# Nanobody design against a VapC family toxin

The target is a type II toxin-antitoxin system VapC family toxin from Nevskiaceae.

Target sequence: MAVAVVDCSAFIACTLPDERPPPALPQALARVDFVVPALWPTEVANALWVALRKGRADDITLEVARRSLRSRTIEIEPSSIDRSLGDTLALAQRHQLTVYDASYLELALRRRIPLATLDEALAAAAAKVGVARL

Starting nanobody, numbered sequentially rather than by an antibody scheme: QVQLVESGGGLVQAGGSLRLSCAASGSTSNIQLTGWYRQAPGKQRELVAAIFNGDYLFYADSVKGRFTLSRDNAKNTVYLQMNSLKPEDTAVYYCNVWRGTFYWGQGTQVTVSS

Predicted complex (target, then binder):
């Protein structure tokens, strides 16, 4: 199975019933295992919780999320202070990203794997550094 | 890539029955989940019932014992049998399916008169 870095925005867009992701994205996510930064599980849980509180999600949304994750392997990269203050921070400064978004970019760049995101700033930064977009 | 057509709505007296259909066409392989939602005027859309591969995942408390889901795999169609209808069941009923993302139908009106 191929691997990709999949940020929270891309995963959530395929999971929430009121989202309309680009048609190619759900197909692309179905063909990959995920590699994600350590913050990803918390970010996903928070996005789902916010959606639940706003009435955008329900118990079926949670079941969809669980099923999506069960169908693949999720590799969670441990955090590192040296990496966070080194390459990740440098990418954030260079491309005017949050450090959180830069962590996705740093991971994709270091692992030499594609990045799936619906965040346009992150996608633009990925293109500039030669990270393929999933 | 998935098109959904709801049918079976209409006007019915309280205590009556209707059967709604959600027919899927297009790229229908790997549809694993079908949901029925409803939206009354001035209210938020609410989940009514959902089915996964022939297993029922959810019925809203307000419809338990009155509504039943079933599936015809040959026709790619999920049915919502609505019995003992009440005026508060009046709404536009929408189906959706999940196939990597959600796809929605256009809705069918159900009106339950007193």
């Amino acid at each position: 199975m191929a691997v990709a870095v999949v940020d929270c925005s891309a995963f959530i867009a395929c999971t929430l019933p009121d989202e309309r992701p680009p048609p190619a994205l759900p197909q692309a996510l179905a063909r990959v295992d995920f590699v994600v930064p350590a913050l990803w599980p918390t970010e996903v849980a928070n996005a789902l919780w916010v959606a639940l509180r706003k009435g955008r999600a329900d118990d079926i949304t949670l079941e969809v999320a669980r099923r999506s994750l069960r169908s693949r392997t999720i590799e969670i990269e441990p955090s590192s202070i040296d990496r966070s203050l080194g390459d990740t921070l440098a990418l954030a400064q260079r491309h005017q990203l949050t450090v959180y978004d830069a962590s996705y970019l740093e991971l994709a760049l270091r692992r030499r794997i594609p990045l799936a995101t619906l965040d346009e700033a992150l996608a633009a930064a990925a293109a500039k550094v030669g990270v393929a977009r999933l | 890539q998935v098109q959904l057509v709801e049918s079976g709505g209409g006007l019915v007296q309280a205590g009556g029955s209707l059967r709604l259909s959600c027919a899927a066409s297009g790229s229908t392989s790997n549809i694993q989940l079908t949901g029925w939602y409803r939206q009354a005027p001035g209210k938020q859309r609410e989940l009514v019932a959902a089915i996964f591969n022939g297993d029922y995942l959810f019925y809203a408390d307000s419809v338990k014992g009155r509504f039943t889901l079933s599936r015809d795999n040959a026709k790619n169609t999920v049915y919502l049998q609505m019995n003992s209808l009440k005026p508060e069941d009046t709404a536009v009923y929408y189906c959706n399916v999940w196939r990597g993302t959600f796809y929605w139908g256009q809705g069918t009106q159900v009106t339950v008169s007193s």

All structures and binding outcomes here are computational predictions, and nothing has been measured.

## Round 1: A50→L

Nanobody A50, in CDR2, rests its methyl group against target I60. Mutating it to leucine is predicted to be strongly deleterious, and the starting design remains the parent.

The mutant cannot be placed reliably on the target, so its contacts are unknown. Binder L33 and L47 also lie against I60, and there is probably too little room among them for a larger side chain.

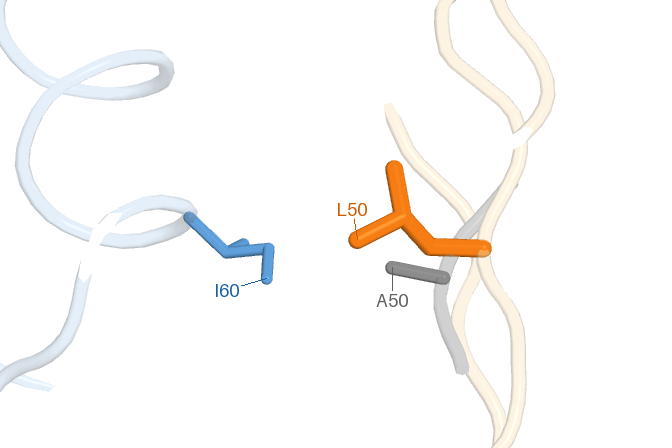
A50→L beside target I60, with the old side chain in gray, the new one in orange and the target in blue. These views use one predicted model apiece and draw its polar contacts as dashes; the discussion ignores those that don't recur across predictions.

## Round 2: G54→D

G54 in CDR2 has no consistent contact with the target. With aspartate in its place, predicted affinity increases, and the mutant becomes the parent.

D54 forms a salt bridge with target R67. The gain likely comes from giving a negative partner to an arginine that already lies against binder F52, at a position with no stable contact to lose.

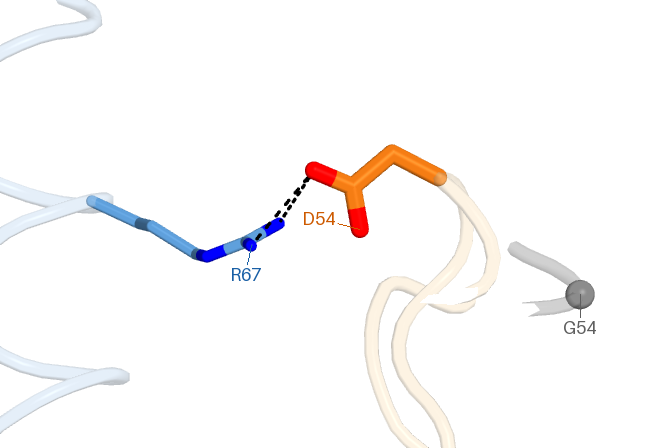
G54→D and target R67, with the previous binder superimposed on the new pose.

## Round 3: F52→W

F52 in CDR2 lies along a target helix, touching I60, E63, V64 and R67. Predicted binding is reduced when it becomes tryptophan, so F52 stays.

W52 touches the same residues, and the contacts alone do not explain the loss. The larger indole may fit this helical face less closely than a phenyl ring does.

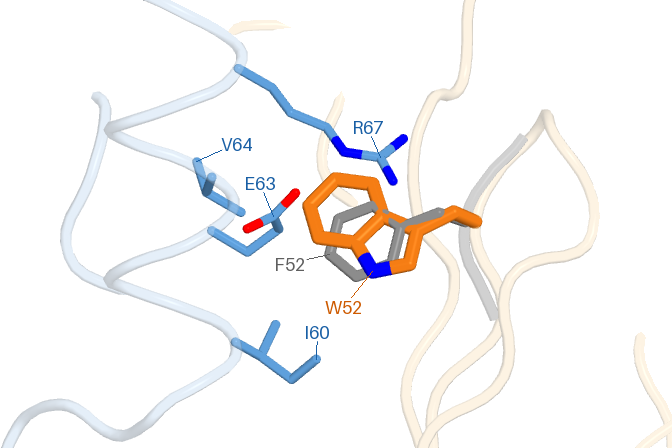
F52→W with target I60, E63, V64 and R67.

## Round 4: G100→I

G100 in CDR3 only grazes target C14 and P26. Isoleucine here is predicted to be very damaging and is not kept.

I100 does reach target P26 and A30, but added hydrophobic contact is no guarantee of a better design. Isoleucine branches at its β-carbon, next to the backbone, and may strain a loop shape that glycine adopts easily.

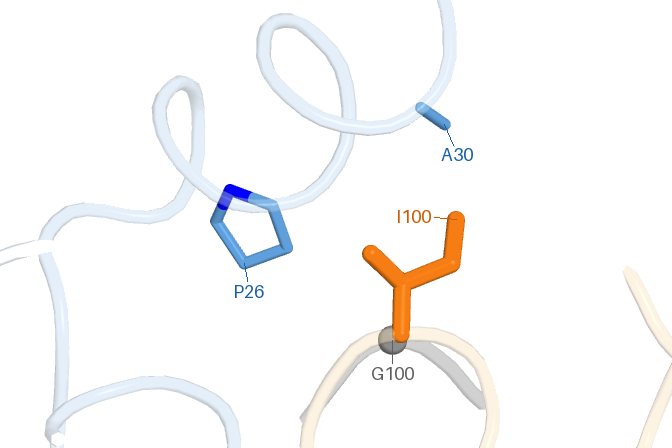
G100→I with target P26 and A30.

## Round 5: F58→I

F58 in CDR2 is another of the binder side chains surrounding target I60. Predicted affinity decreases on mutation to isoleucine, and the parent is retained.

I58 still touches I60. Both side chains are hydrophobic, so the difference may lie in shape, with a flat ring covering I60 better than a branched chain.

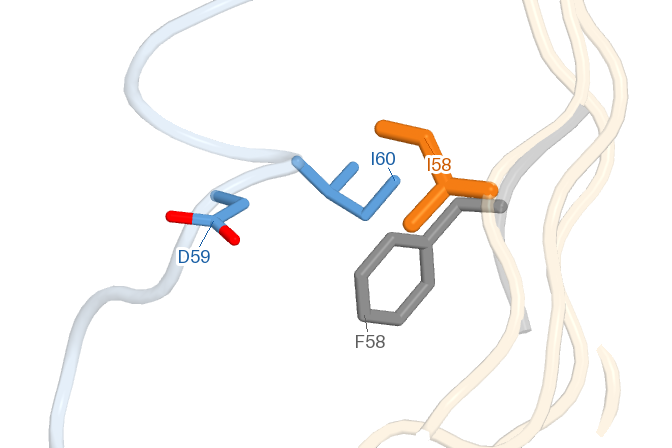
F58→I near target D59 and I60.

## Round 6: W98→H + G100→L + F102→W

Three CDR3 residues change together. In the parent, W98 hydrogen bonds to the backbone of target C14 and contacts V64 and S68. Binder G100 skims target C14 and P26, while binder F102 sits against target T15, L16 and P17. The combination is predicted to be beneficial, and all three mutations join D54 in the new parent.

H98 keeps the C14 hydrogen bond and the V64 contact but lets go of S68. L100 reaches target P26, Q27 and A30. W102 hydrogen bonds to the T15 backbone and lies against L16, P17 and V64. The indole NH offers a donor that phenylalanine lacks, and leucine covers surface that glycine leaves open. Either could contribute, but this round cannot assign the gain to any one mutation.

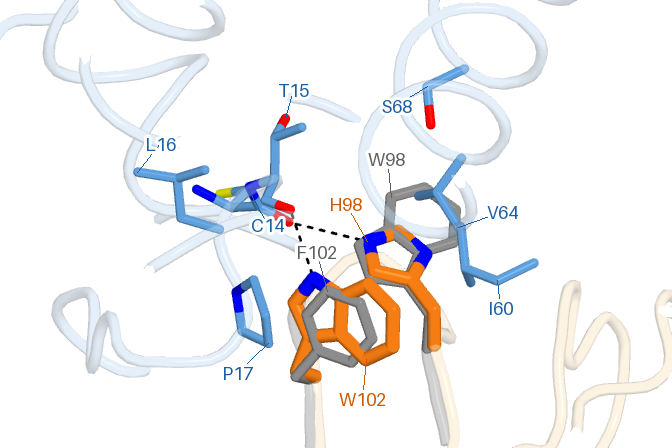
F102→W and W98→H with target C14, T15, L16, P17, I60, V64 and S68.

## Round 7: Q32→L

Q32 in CDR1 leans on target R67. Its mutation to leucine is predicted to be neutral, and the parent keeps glutamine.

L32 holds the R67 contact and adds one to target V64. That the extra nonpolar contact brings no clear benefit suggests a peripheral position where either side chain serves.

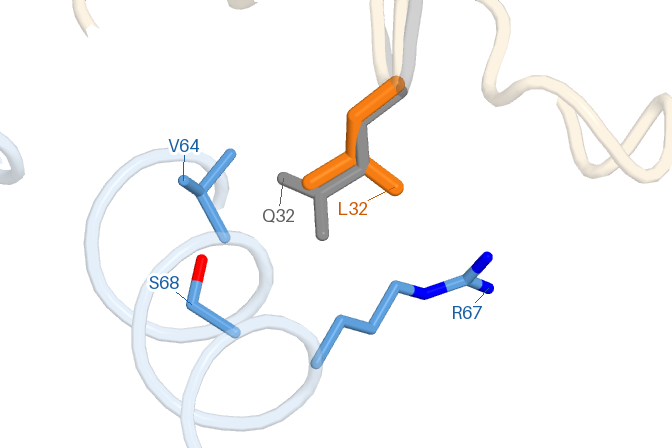
Q32→L with target V64, R67 and S68.

## Round 8: Q32→T + L33→E + F52→W

In the parent, Q32 touches target R67, L33 touches target I60 and V64, and F52 spans target I60, E63, V64 and R67. Together, the mutations are predicted to be deleterious, and none is carried forward.

T32 has no lasting contact, E33 touches only I60, and W52 keeps the partners of F52. Elsewhere, binder L47 parts from target D58, and binder F58 from I60. A carboxylate against hydrophobic I60 is plausibly unfavorable, but F52→W is already predicted to be damaging alone in round 3, so the cost of the other two mutations is unclear.

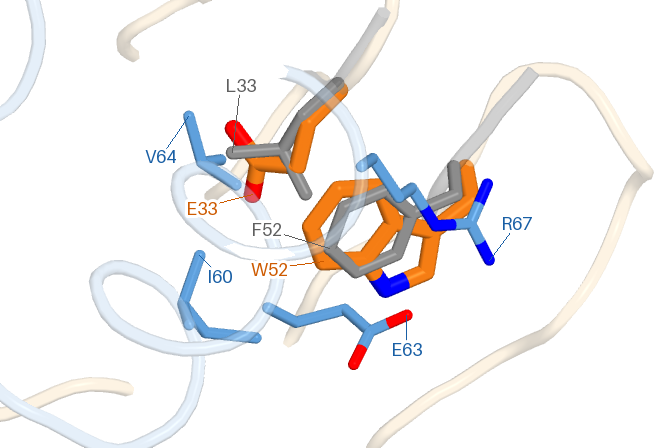
F52→W and L33→E with target I60, E63, V64 and R67.

## Round 9: F58→L

Binder F58, which rests on target I60, becomes leucine. Predicted binding is reduced, so phenylalanine stays.

L58 remains in contact with I60, as I58 does in round 5. Two differently branched aliphatic residues both fall short, which points to the missing ring as the likely cause.

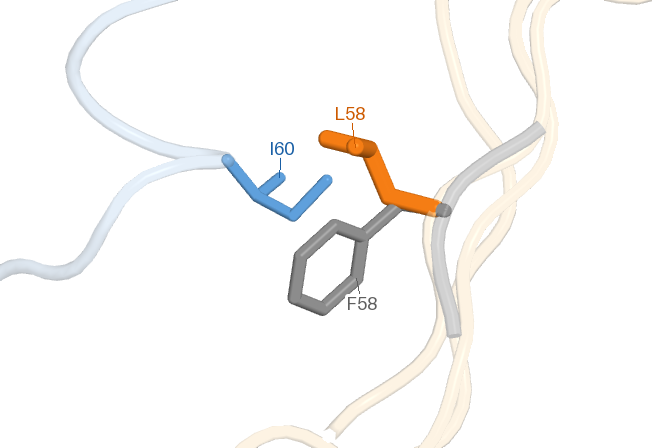
F58→L beside target I60.

## Round 10: L100→I

Binder L100 covers target P26, Q27 and A30. On exchanging it for its isomer isoleucine, predicted affinity decreases sharply, and the mutation is dropped.

I100 keeps P26 and A30 but loses Q27, and binder L47 no longer touches target D58. Isoleucine fares as poorly here as in round 4, despite different neighbors in CDR3. This supports the idea that β-branching at position 100 distorts the loop, perhaps enough to shift the whole nanobody.

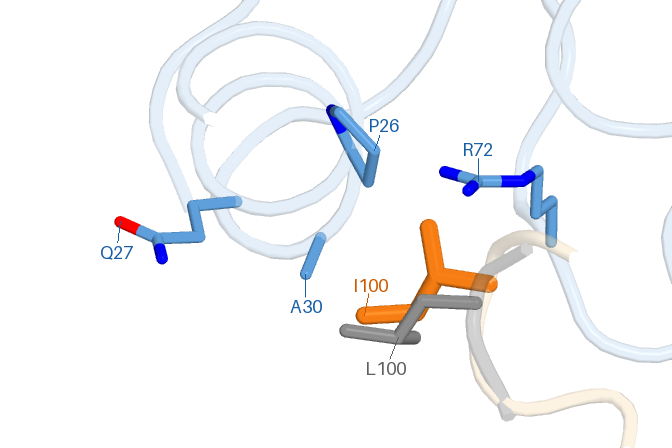
L100→I with target P26, Q27, A30 and R72.

## Round 11: Q32→W + F52→Q + W102→T

Binder Q32 contacts target R67, and F52 lies across target I60, E63, V64 and R67. Binder W102 hydrogen bonds to the target T15 backbone and touches L16, P17 and V64. The triple mutation is predicted to be severely damaging, and the parent stands.

No dependable binding geometry emerges, so new contacts cannot be described. Removing two well-engaged aromatic rings at once is a likely cause, although the bulk of W32 could also interfere.

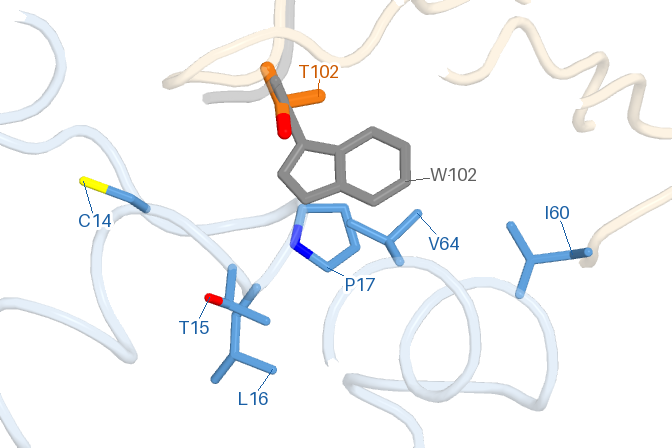
W102→T with target C14, T15, L16, P17, I60 and V64, with the mutant superimposed on the parent's pose.

## Round 12: F58→H

Histidine replaces binder F58, whose partner is target I60. Predicted binding is essentially unchanged, and F58 remains in the parent.

H58 also touches I60. Histidine is more polar than leucine or isoleucine, yet it substitutes better than either. A flat aromatic ring therefore seems to matter more here than hydrophobicity alone.

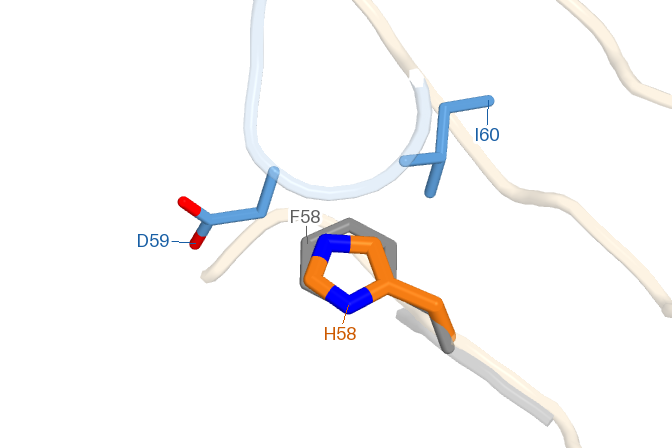
F58→H near target D59 and I60.

## Round 13: L33→V

L33 in CDR1 contacts target I60 and V64. Shortening it to valine is predicted to be advantageous, and this mutant becomes the parent.

V33 keeps I60 and gives up V64, so its contacts offer no direct explanation for the gain. One possibility is that a smaller hydrophobic residue eases crowding around I60 and lets its neighbors settle against the helix.

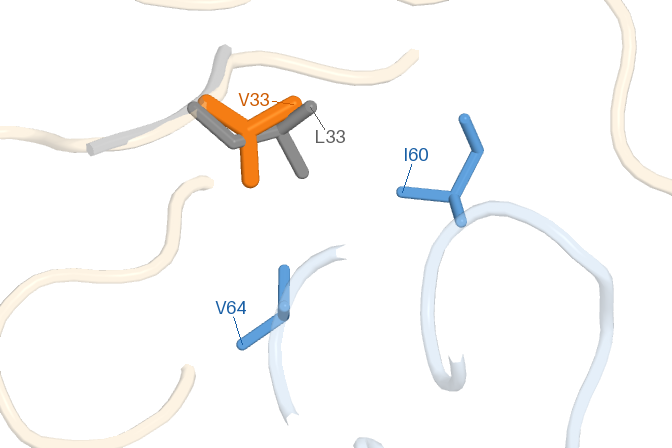
L33→V with target I60 and V64.

## Round 14: L100→M

Binder L100, lying against target P26, Q27 and A30, is mutated to methionine. The change is predicted to be tolerated, with no clear gain, and leucine is retained.

M100 reaches the same residues, including the Q27 that isoleucine misses. Methionine and leucine are both hydrophobic and unbranched at the β-carbon, which may be why they are interchangeable here.

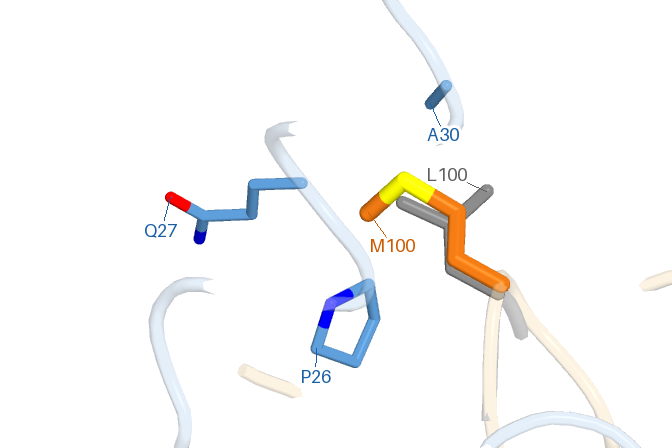
L100→M with target P26, Q27 and A30.

## Round 15: D54→W

Binder D54 makes the salt bridge to target R67. With tryptophan at this position, predicted affinity decreases, so aspartate stays.

W54 lies against R67 but cannot pair with its charge. Binder Q32 also loses R67, and binder F52 loses both R67 and target V64. The indole thus appears to unsettle nearby packing as well as removing the salt bridge.

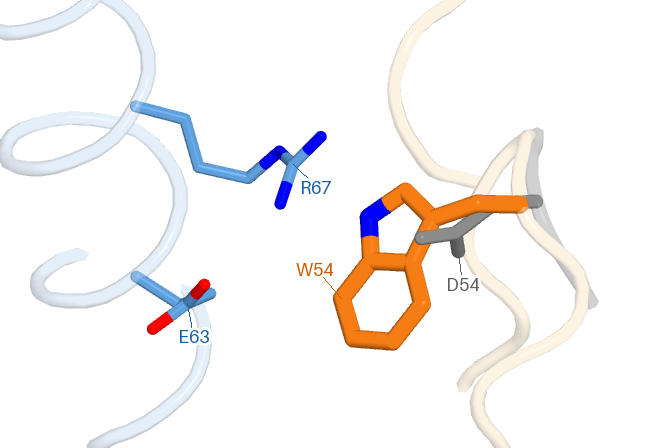
D54→W with target E63 and R67.

## Round 16: T101→G

T101 in CDR3 sits against target C14 and P26. Removing its side chain is predicted to be highly deleterious, and the parent keeps threonine.

G101 makes only glancing contact with those residues. The mutation probably leaves a gap at the interface, and it may also loosen the loop that positions binder L100 and W102.

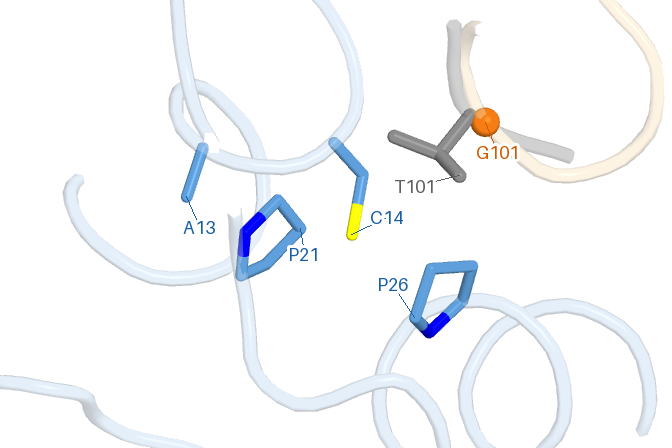
T101→G with target A13, C14, P21 and P26.

## Round 17: F52→Y

Tyrosine adds a hydroxyl to binder F52, which contacts target I60, E63, V64 and R67. Predicted binding is greatly reduced, and the mutation is not adopted.

Y52 retains the charged E63 and R67 but loses the hydrophobic I60 and V64. Binder N53 gains a hydrogen bond to R67, while binder Q32 loses R67 and binder F58 loses I60. The hydroxyl probably cannot be accommodated against the nonpolar patch and displaces the ring, at a cost that the new hydrogen bond does not repay.

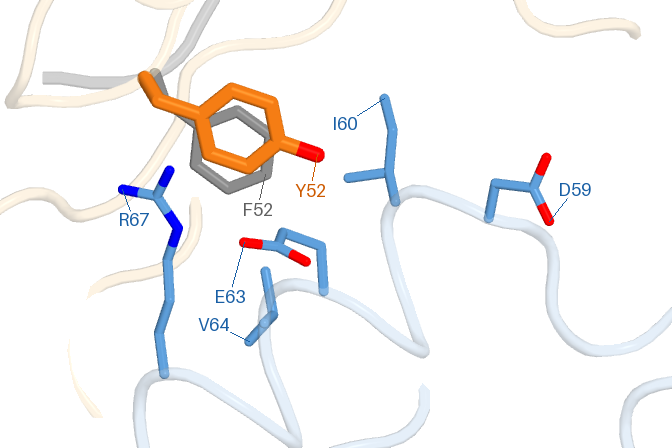
F52→Y with target D59, I60, E63, V64 and R67.

## Final design

The best design is the parent from round 13, carrying L33→V + G54→D + W98→H + G100→L + F102→W. Its predicted binding is greatly improved over the starting nanobody, and its interface is modelled with confidence.

Final sequence: QVQLVESGGGLVQAGGSLRLSCAASGSTSNIQVTGWYRQAPGKQRELVAAIFNDDYLFYADSVKGRFTLSRDNAKNTVYLQMNSLKPEDTAVYYCNVHRLTWYWGQGTQVTVSS

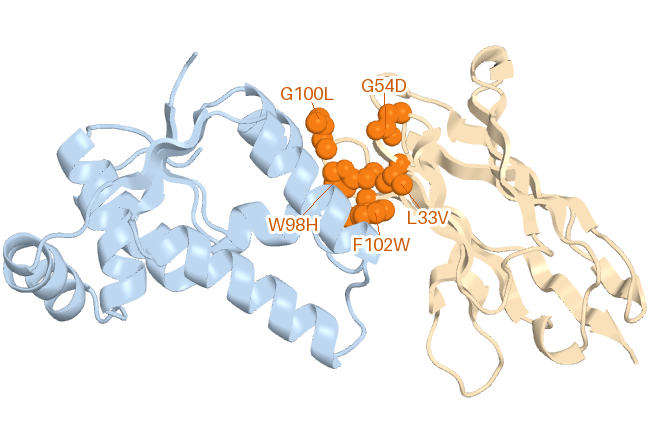
The whole final complex, with the target in pale blue, the nanobody in pale orange and the side chains that differ from the start as orange spheres.

## What the target wants from a binder

On the target helix bearing I60, E63, V64 and R67, the predictions favor a close, largely nonpolar fit. The binder does best with compact residues at 33 and 50 (valine and alanine), phenylalanine at 52, and a flat ring at 58 (phenylalanine or histidine). Polar contacts flank this patch: an aspartate at binder position 54 pairs with target R67, and framework Y37 hydrogen bonds to target D58. Position 32 accepts glutamine or leucine.

On the target stretch from C14 to A30, the predictions favor backbone hydrogen bonds combined with packing. Binder H98, W102 and W104 bond to the backbones of target C14, T15 and P17, respectively. Binder T101 fits against target C14 and P26, and leucine or methionine at 100 covers target P26, Q27 and A30. The gain from H98, L100 and W102 is shown only for the set, and framework Y37, L47 and W104 make contacts but are untested by mutation.

The predictions argue against extra bulk at 50, tyrosine or tryptophan at 52, tryptophan in place of the charge at 54, branched aliphatic residues at 58, isoleucine at 100 and glycine at 101. They favor side chains that match the local shape and charge over those that merely add size or contact.